Designing a nanobody against a Sphingorhabdus DUF4261 protein

A phenylalanine sits in a loop just past the end of a short strand, and in the starting design much of the nanobody gathers around it. It belongs to our target, a DUF4261 domain-containing protein from Sphingorhabdus, whose sequence here may cover only one domain. All the structures and binding outcomes below come from computation, and none has been measured.

Target sequence: MEDRMSVISLLSAASFADLREMWRSVDFDRLGITFDDGSNPASVSGSLLFSGVAFSYALQSCPPPAATHHIFCNADLSDIQSAVHIDLGPAVASGRIVPAIVKALLELGDVLGRNLGIKAVFWSPAAVVSGYDYYAEAVAQYAQGAAFPALLCVGFDMSTIGTVQTTGLAWLCDQELTFTHPPLPMHEAMRYVVRLVHDLATQGAYDRALELPGLHADEVVVVTPSPDQGKVNACLVNGIEAIKSVQ

Starting nanobody (VHH): QVQLVESGGGLVQAGGSLRLSCAASGRTDGILNMGWFRQAQGKEREFVATIALSGGLTYYTNSVKGRFTISRDDATNTVYLQMNSLKPEDTAIYYCAANAPKRYSIPLKAEDYNYWGQGTQVTVSS

The two are predicted to dock like this:
């Protein structure tokens, strides 16, 4: 990963000059943000502290990112002109697999976004862009004990019938998920996938074969990590007969 | 092929209420979200509201927040738009739309929706 600049981009329709002016006007102390290592709000890049975690930031003039997944957001984002980019600080670079650090990163995006008129949030590991109102609500729910906000941080490819494949989940847990299922409405299949993503993002990679309960009685999810553990297959068994008539 | 059929439009006085329905039929198993757009005379079709079928998450355009509620019948592929505190500015043809993408997305632009109903007229008199 030689060129990844940030994990989160807070996307703005404001010019860079206007975004910079808004940034300078933020009451960072009220938001629980302090600046570290000689950085200050007048700088367009630097380090900041939030929730006891050091993050890197940079303001840039930029076009809209190339997103693959759009969650409550316009696909073209044609009016985006600038962004605040946020990444894990050097001292916590491996913190991507620590749920509390990822939670702080998400909350920082919410706190800053509310004060900068942000339009959308780009999560680079999965190439997901979310509309800001949805992002803020999902993060607020997660902060209050709801499940991991999978739709903000993970892409889902459903182009192969009977399969849902994740993109960018490995950034959180070192493992990509392939979920295989009998014929189901896609919104039902996603209920299994989102639960598995929550487990992976909050508990870490599966390191051995196992069986998990499904969502209904007599269902089993058979989990099989690849030998190098960079991938995991999860297969829903039982329930095939109930879906057979879709065809 | 998904077919979408709207119903429930009509004439109502300002401050009144209407409930729109959209029934989806055909090959509906790929649908991830359904929503409503509207088109006023001489204007482009604009987003109103959407509901994701998994989890029931909703999103509204700002001008209808707090007045309109989108909901879904879990037992059917039917989506409702409850419209309260109607204003003359809400007068439009209301279209149901459904999204069945290959990559998980819940779009807000009309061009990103796969299936459309024929529309139902809502007229709000002052």
């Amino acid at each position: 990963m030689e060129d990844r600049m940030s994990v989160i981009s807070l996307l703005s329709a404001a010019s860079f000059a206007d975004l910079r002016e808004m940034w300078r006007s933020v009451d960072f102390d009220r938001l629980g943000i302090t600046f570290d290592d000689g950085s200050n709000p007048a700088s367009v890049s630097g380090s900041l502290l939030f929730s006891g975690v050091a993050f890197s930031y940079a303001l840039q003039s930029c076009p809209p990112p190339a997103a693959t997944h759009h969650i409550f957001c316009n696909a073209d984002l044609s009016d985006i002109q600038s962004a605040v980019h946020i990444d894990l600080g050097p001292a916590v670079a491996s913190g991507r697999i620590v749920p509390a650090i990822v939670k702080a990163l998400l909350e920082l995006g919410d706190v800053l976004g509310r004060n900068l008129g942000i339009k959308a949030v780009f999560w680079s590991p999965a190439a997901v862009v979310s509309g800001y109102d949805y992002y803020a609500e999902a993060v607020a729910q997660y902060a209050q004990g709801a499940a991991f906000p999978a739709l903000l941080c993970v892409g889902f490819d459903m182009s192969t019938i009977g399969t849902v494949q994740t993109t960018g989940l490995a950034w959180l847990c070192d493992q990509e998920l392939t979920f295989t299922h009998p014929p189901l409405p896609m919104h039902e299949a996603m209920r299994y996938v989102v639960r598995l993503v929550h487990d992976l993002a909050t508990q870490g990679a599966y390191d051995r074969a196992l069986e998990l309960p499904g969502l209904h009685a007599d269902e089993v999810v058979v989990v099989t990590p690849s030998p190098d553990q960079g991938k995991v297959n999860a297969c829903l068994v039982n329930g095939i007969e109930a879906i057979k008539s879709v065809q | 092929q998904v077919q979408l059929v709207e119903s429930g439009g009509g004439l109502v006085q300002a401050g009144g209420s209407l409930r729109l329905s959209c029934a989806a039929s055909g090959r509906t198993d790929g649908i991830l979200n359904m929503g409503w757009f509207r088109q006023a005379q001489g204007k482009e079709r604009e987003f109103v509201a959407t509901i994701a079928l998994s989890g029931g998450l909703t999103y509204y355009t700002n001008s209808v927040k707090g007045r309109f509620t989108i909901s879904r019948d879990d037992a059917t592929n039917t989506v409702y738009l409850q419209m309260n505190s109607l204003k003359p500015e809400d007068t439009a043809i209301y279209y149901c739309a459904a999204n069945a993408p290959k990559r998980y997305s819940i779009p807000l632009k009309a061009e990103d929706y796969n299936y459309w109903g024929q529309g139902t007229q809502v007229t709000v008199s002052s």

Numbering runs sequentially along each chain, with no antibody scheme. That phenylalanine is the target's F72, and the binder meets it with T50, L57 and Y59 from CDR2, and I106 and L108 from CDR3. CDR3 also makes backbone hydrogen bonds along the target's H69 to F72 stretch, while CDR1 and CDR2 reach the start of a target helix at M186 and H187. Each step tries a mutation on the current lead, the best design so far.

Step 1. The variant with L to V at position 32 shows improved predicted binding. In CDR1, leucine rests against the target's M158 and M186, whereas the shorter valine only grazes them. The contacts don't explain the gain, though a smaller side chain may let the loop settle more comfortably. This variant becomes the current lead.

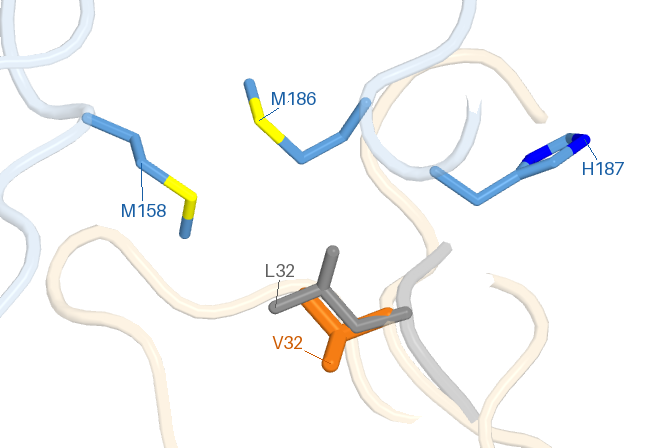
L to V at binder position 32 near target M158, M186 and H187, with the old side chain gray, the new one orange and target residues blue. Only one of the repeated predictions is pictured each time, with dashes for its possible hydrogen bonds; the discussion ignores those that don't recur across predictions.

Step 2. With L to P at position 57, predicted binding falls sharply. This CDR2 leucine lies against the target's aromatic F72 and Y134, and proline keeps no stable contact. Elsewhere, binder S54 loses its packing on H187, and binder K109 loses both N74 and its salt bridge to D76. Proline restricts the backbone and has no amide hydrogen, so it may distort the loop as well as remove a hydrophobic contact. L57 stays.

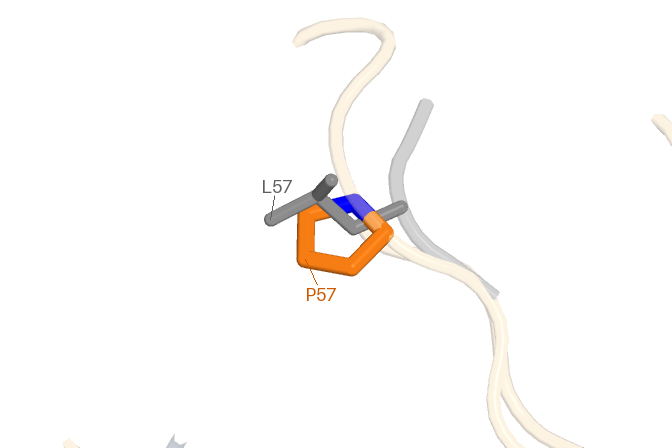
L to P at binder position 57, with the earlier binder overlaid on the new pose.

Step 3. Set against the current lead, G to M at position 30 is predicted to bind about equally well. The CDR1 glycine only brushes the target's M186, and methionine packs against it. Two flexible, nonpolar side chains are compatible, but their meeting seems to add little. G30 stays.

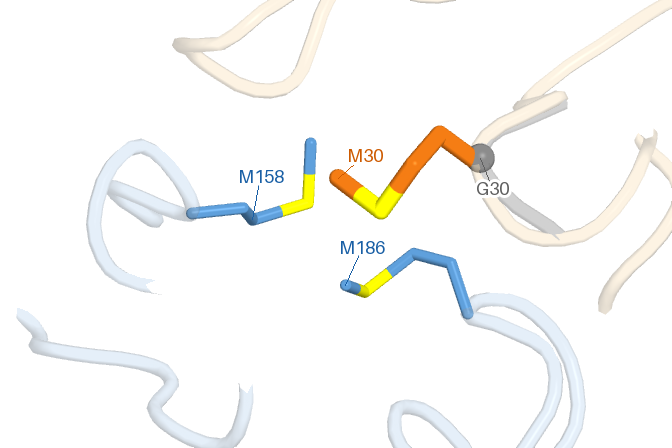
G to M at binder position 30, with target M158 and M186.

Step 4. The variant with G to F at position 55 shows stronger modelled binding. Glycine at this CDR2 position has no lasting contact with the target. Phenylalanine reaches M190, R191 and V194 on the target helix. Methionine, valine and the hydrocarbon stem of arginine all suit an aromatic ring, so the gain probably comes from covering an unused nonpolar patch. F55 joins V32 in the current lead.

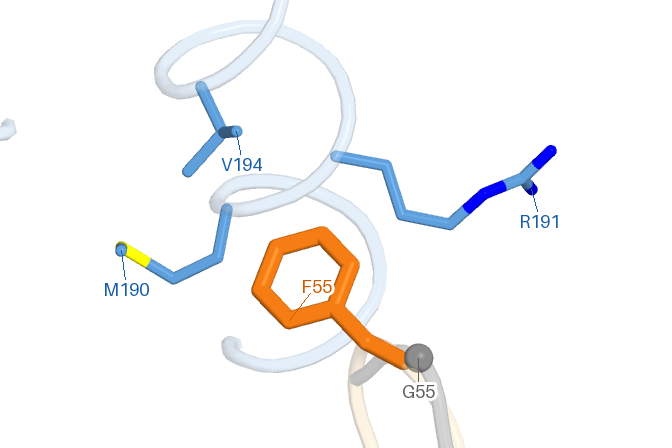
G to F at binder position 55, with target M190, R191 and V194.

Step 5. With R to Y at position 103, computed binding rises. The CDR3 arginine packs against the target's T68 and H69, and tyrosine keeps those while adding D157. Elsewhere, the target's N74 gains a hydrogen bond from binder Y59 and packing from L108, but loses its contact with K109. A broad, rigid ring may fit this surface better than a flexible, charged chain. Y103 is carried forward.

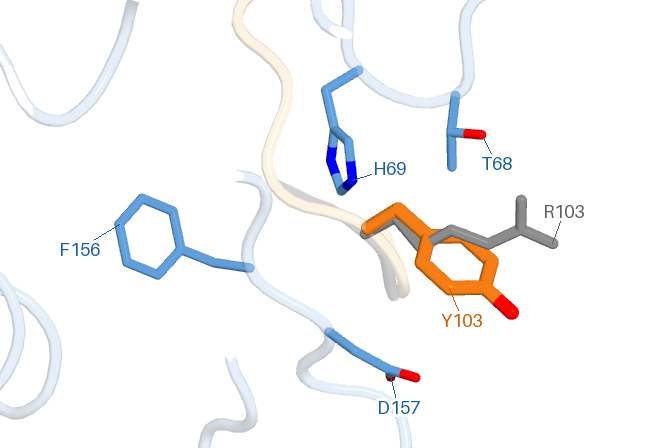
R to Y at binder position 103, with target T68, H69, F156 and D157.

Step 6. Compared with the current lead, L to R at position 57 is predicted to bind worse. Arginine still lies against the target's F72 and Y134 and even adds a salt bridge to E137, while binder I106 loses its packing on I71. The ion pair may not repay the cost of pulling a charge away from water beside these rings. L57 stays.

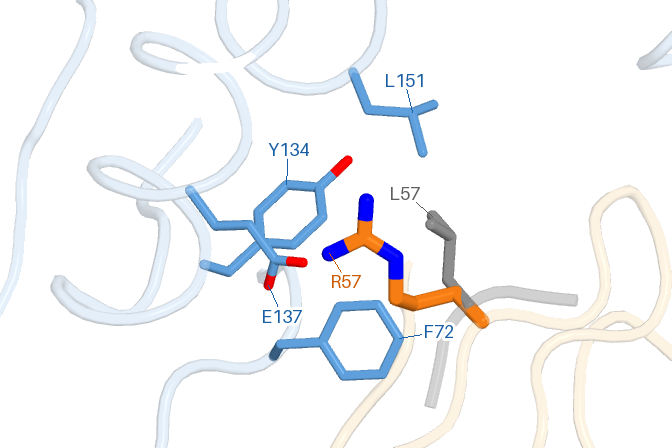
L to R at binder position 57, with target F72, Y134, E137 and L151.

Step 7. The variant with L to I at position 53 shows essentially unchanged predicted binding. Both side chains rest on the target's H187 from CDR2. They are equally large and similarly nonpolar, and this contact appears indifferent to where the chain branches. L53 stays.

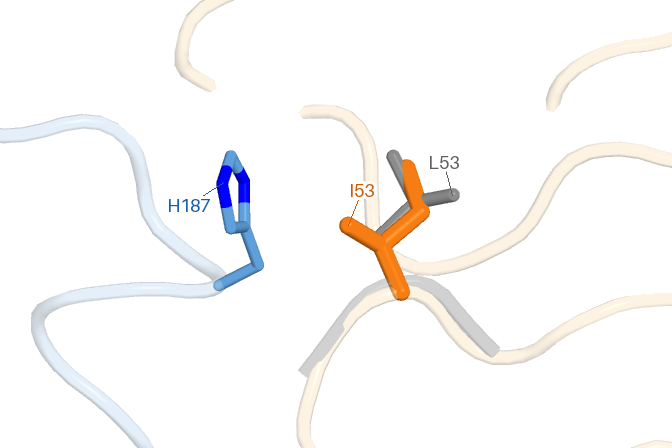
L to I at binder position 53, with target H187.

Step 8. With Y to F at position 104, modelled binding stays level. This CDR3 ring nestles among the target's I71, L151, F156, M158 and M190, and its backbone hydrogen-bonds to H69 and F156. Phenylalanine preserves all of that. The hydrophobic pocket seems to need little from the tyrosine hydroxyl. Y104 stays.

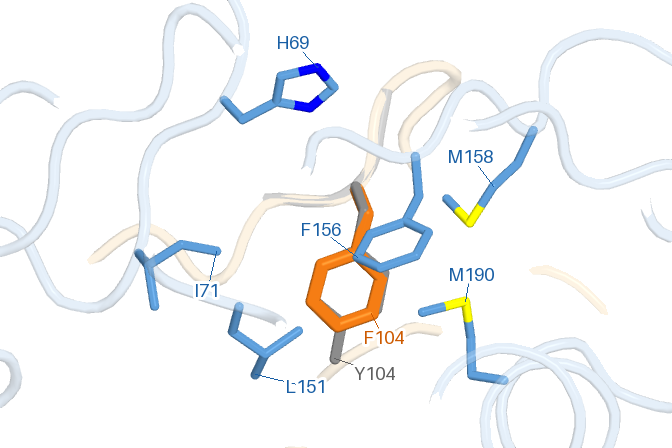
Y to F at binder position 104, with target H69, I71, L151, F156, M158 and M190.

Step 9. Against the current lead, L to I at position 57 comes out equivalent in predicted binding. Isoleucine takes over leucine's contacts with the target's F72 and Y134. Binder I106 loses I71 here too, so that loss alone is unlikely to explain the arginine result. Taken together, the variants suggest that position 57 prefers a branched, nonpolar side chain. L57 stays.

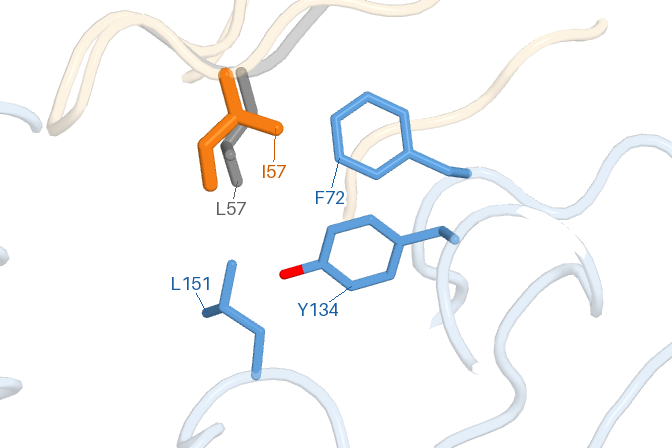
L to I at binder position 57, with target F72, Y134 and L151.

Step 10. The variant with Y to F at position 103 shows much the same computed binding. Phenylalanine covers the target's T68, H69 and D157 just as tyrosine does, although the hydrogen bond from binder Y59 to target N74 disappears. This points to the ring as the source of the gain in step 5, with the hydroxyl and that hydrogen bond mattering little. Y103 stays.

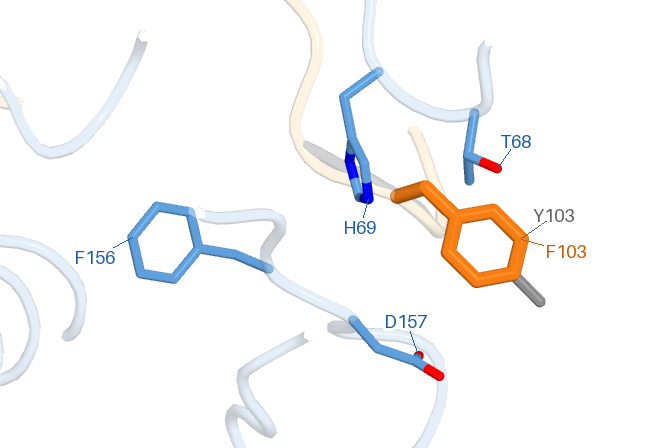
Y to F at binder position 103, with target T68, H69, F156 and D157.

Step 11. With T to I at position 50, predicted binding holds steady. The CDR2 threonine packs against the target's F72, but isoleucine, despite being more hydrophobic, makes only glancing contact. Binder V32 picks up the target's M186 and H187, while D29 loses P185 and Y59 loses its hydrogen bond to N74. These small shifts may simply cancel out. T50 stays.

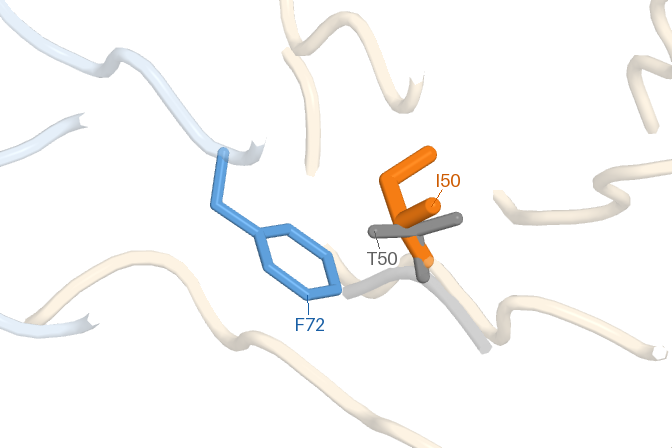
T to I at binder position 50, with target F72.

Step 12. Measured only by prediction against the current lead, L to R at position 108 binds worse. The CDR3 leucine spans the target's F72, C73 and N74, and arginine keeps only F72. Binder K109 regains N74, while Y59 loses its hydrogen bond there. A long, charged chain is probably a poor substitute for leucine's compact fit against this loop. L108 stays.

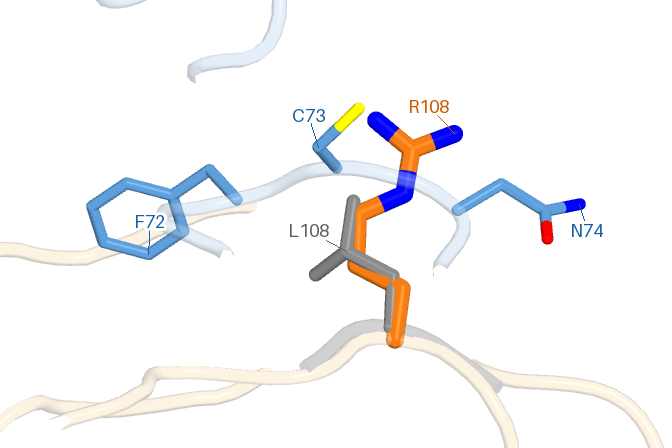
L to R at binder position 108, with target F72, C73 and N74.

Step 13. The variant with G to W at position 30 shows no clear change in predicted binding. Where glycine skims the target's M186, tryptophan packs against both M186 and I161. As with methionine, the added contact brings no evident benefit, perhaps because it is offset by the loss of glycine's backbone freedom. G30 stays.

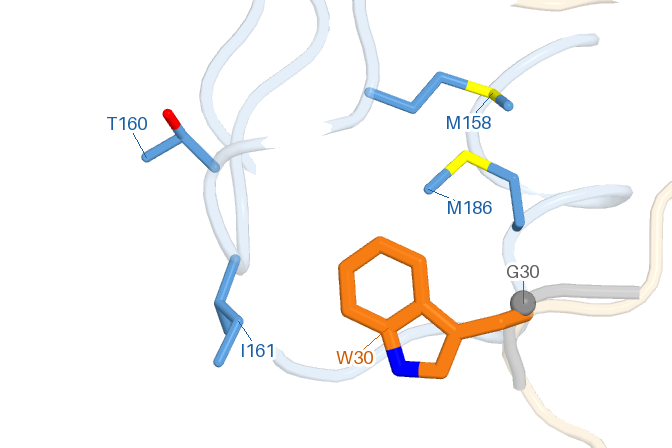
G to W at binder position 30, with target M158, T160, I161 and M186.

Step 14. With L to W at position 108, predicted binding drops steeply. Leucine fits against the target's F72, C73 and N74, but the tryptophan variant cannot be placed on the target reliably, so its contacts are unknown. The indole may be too bulky. Alongside the arginine result, this suggests limited room for side chains larger than leucine. L108 stays.

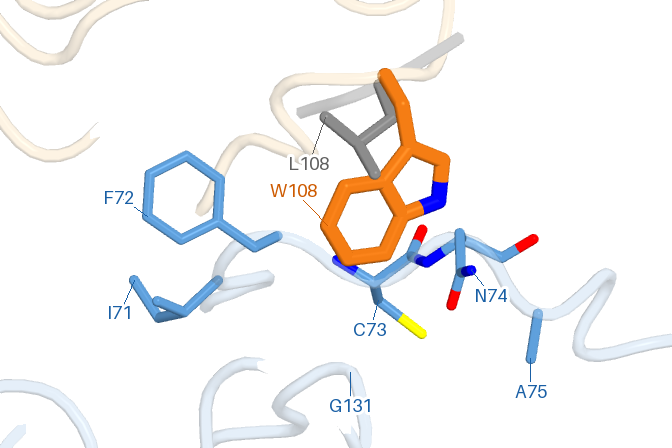
L to W at binder position 108, overlaid on the earlier design's pose, with target I71 through A75 and G131.

Step 15. Next to the current lead, S to L at position 105 is predicted to bind far worse. The CDR3 serine sits against the target's H70 and hydrogen-bonds to its backbone. Leucine cannot make that side-chain bond and only skims T68, H70 and I71. Its neighbors shift too: binder Y104 loses its backbone bond to H69, and Y103 leaves T68 for G155, F156 and a hydrogen bond to T167. A small, polar residue seems to help hold CDR3 against this strand. S105 stays.

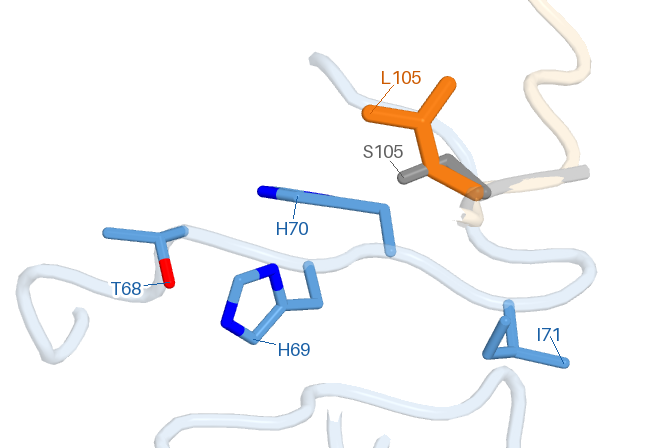
S to L at binder position 105, with target T68, H69, H70 and I71.

The best design overall is the one from step 5, carrying L to V at position 32, G to F at position 55 and R to Y at position 103. It is predicted to bind far better than the starting nanobody, and its modelled interface is a confident one.

Final sequence: QVQLVESGGGLVQAGGSLRLSCAASGRTDGIVNMGWFRQAQGKEREFVATIALSFGLTYYTNSVKGRFTISRDDATNTVYLQMNSLKPEDTAIYYCAANAPKYYSIPLKAEDYNYWGQGTQVTVSS

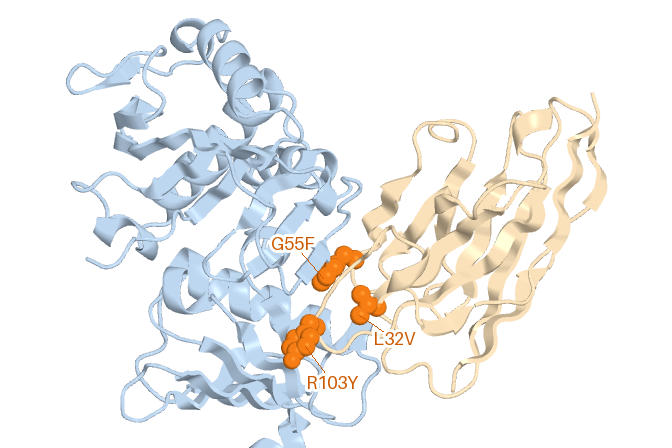
The whole final complex, with the target pale blue, the binder pale orange and the side chains that differ from the start as orange spheres.

So what does this target want from a binder? The predictions favor a CDR3 held against the target's H69 to F72 stretch by backbone hydrogen bonds, with a small hydrogen-bonding serine at binder position 105. They favor tyrosine or phenylalanine at 103, over the target's T68, H69 and D157, and either ring at 104, in the hydrophobic pocket. Phenylalanine at 55 extends the interface onto the helix at M190, R191 and V194.

Around the target's F72, the predictions favor medium-sized nonpolar side chains: leucine or isoleucine at binder position 57, and leucine at 108. Valine is preferred to leucine at 32, while positions 30, 50 and 53 tolerate the mutations tried without clear gain. The predictions argue against proline or arginine at 57, arginine or tryptophan at 108, and leucine at 105.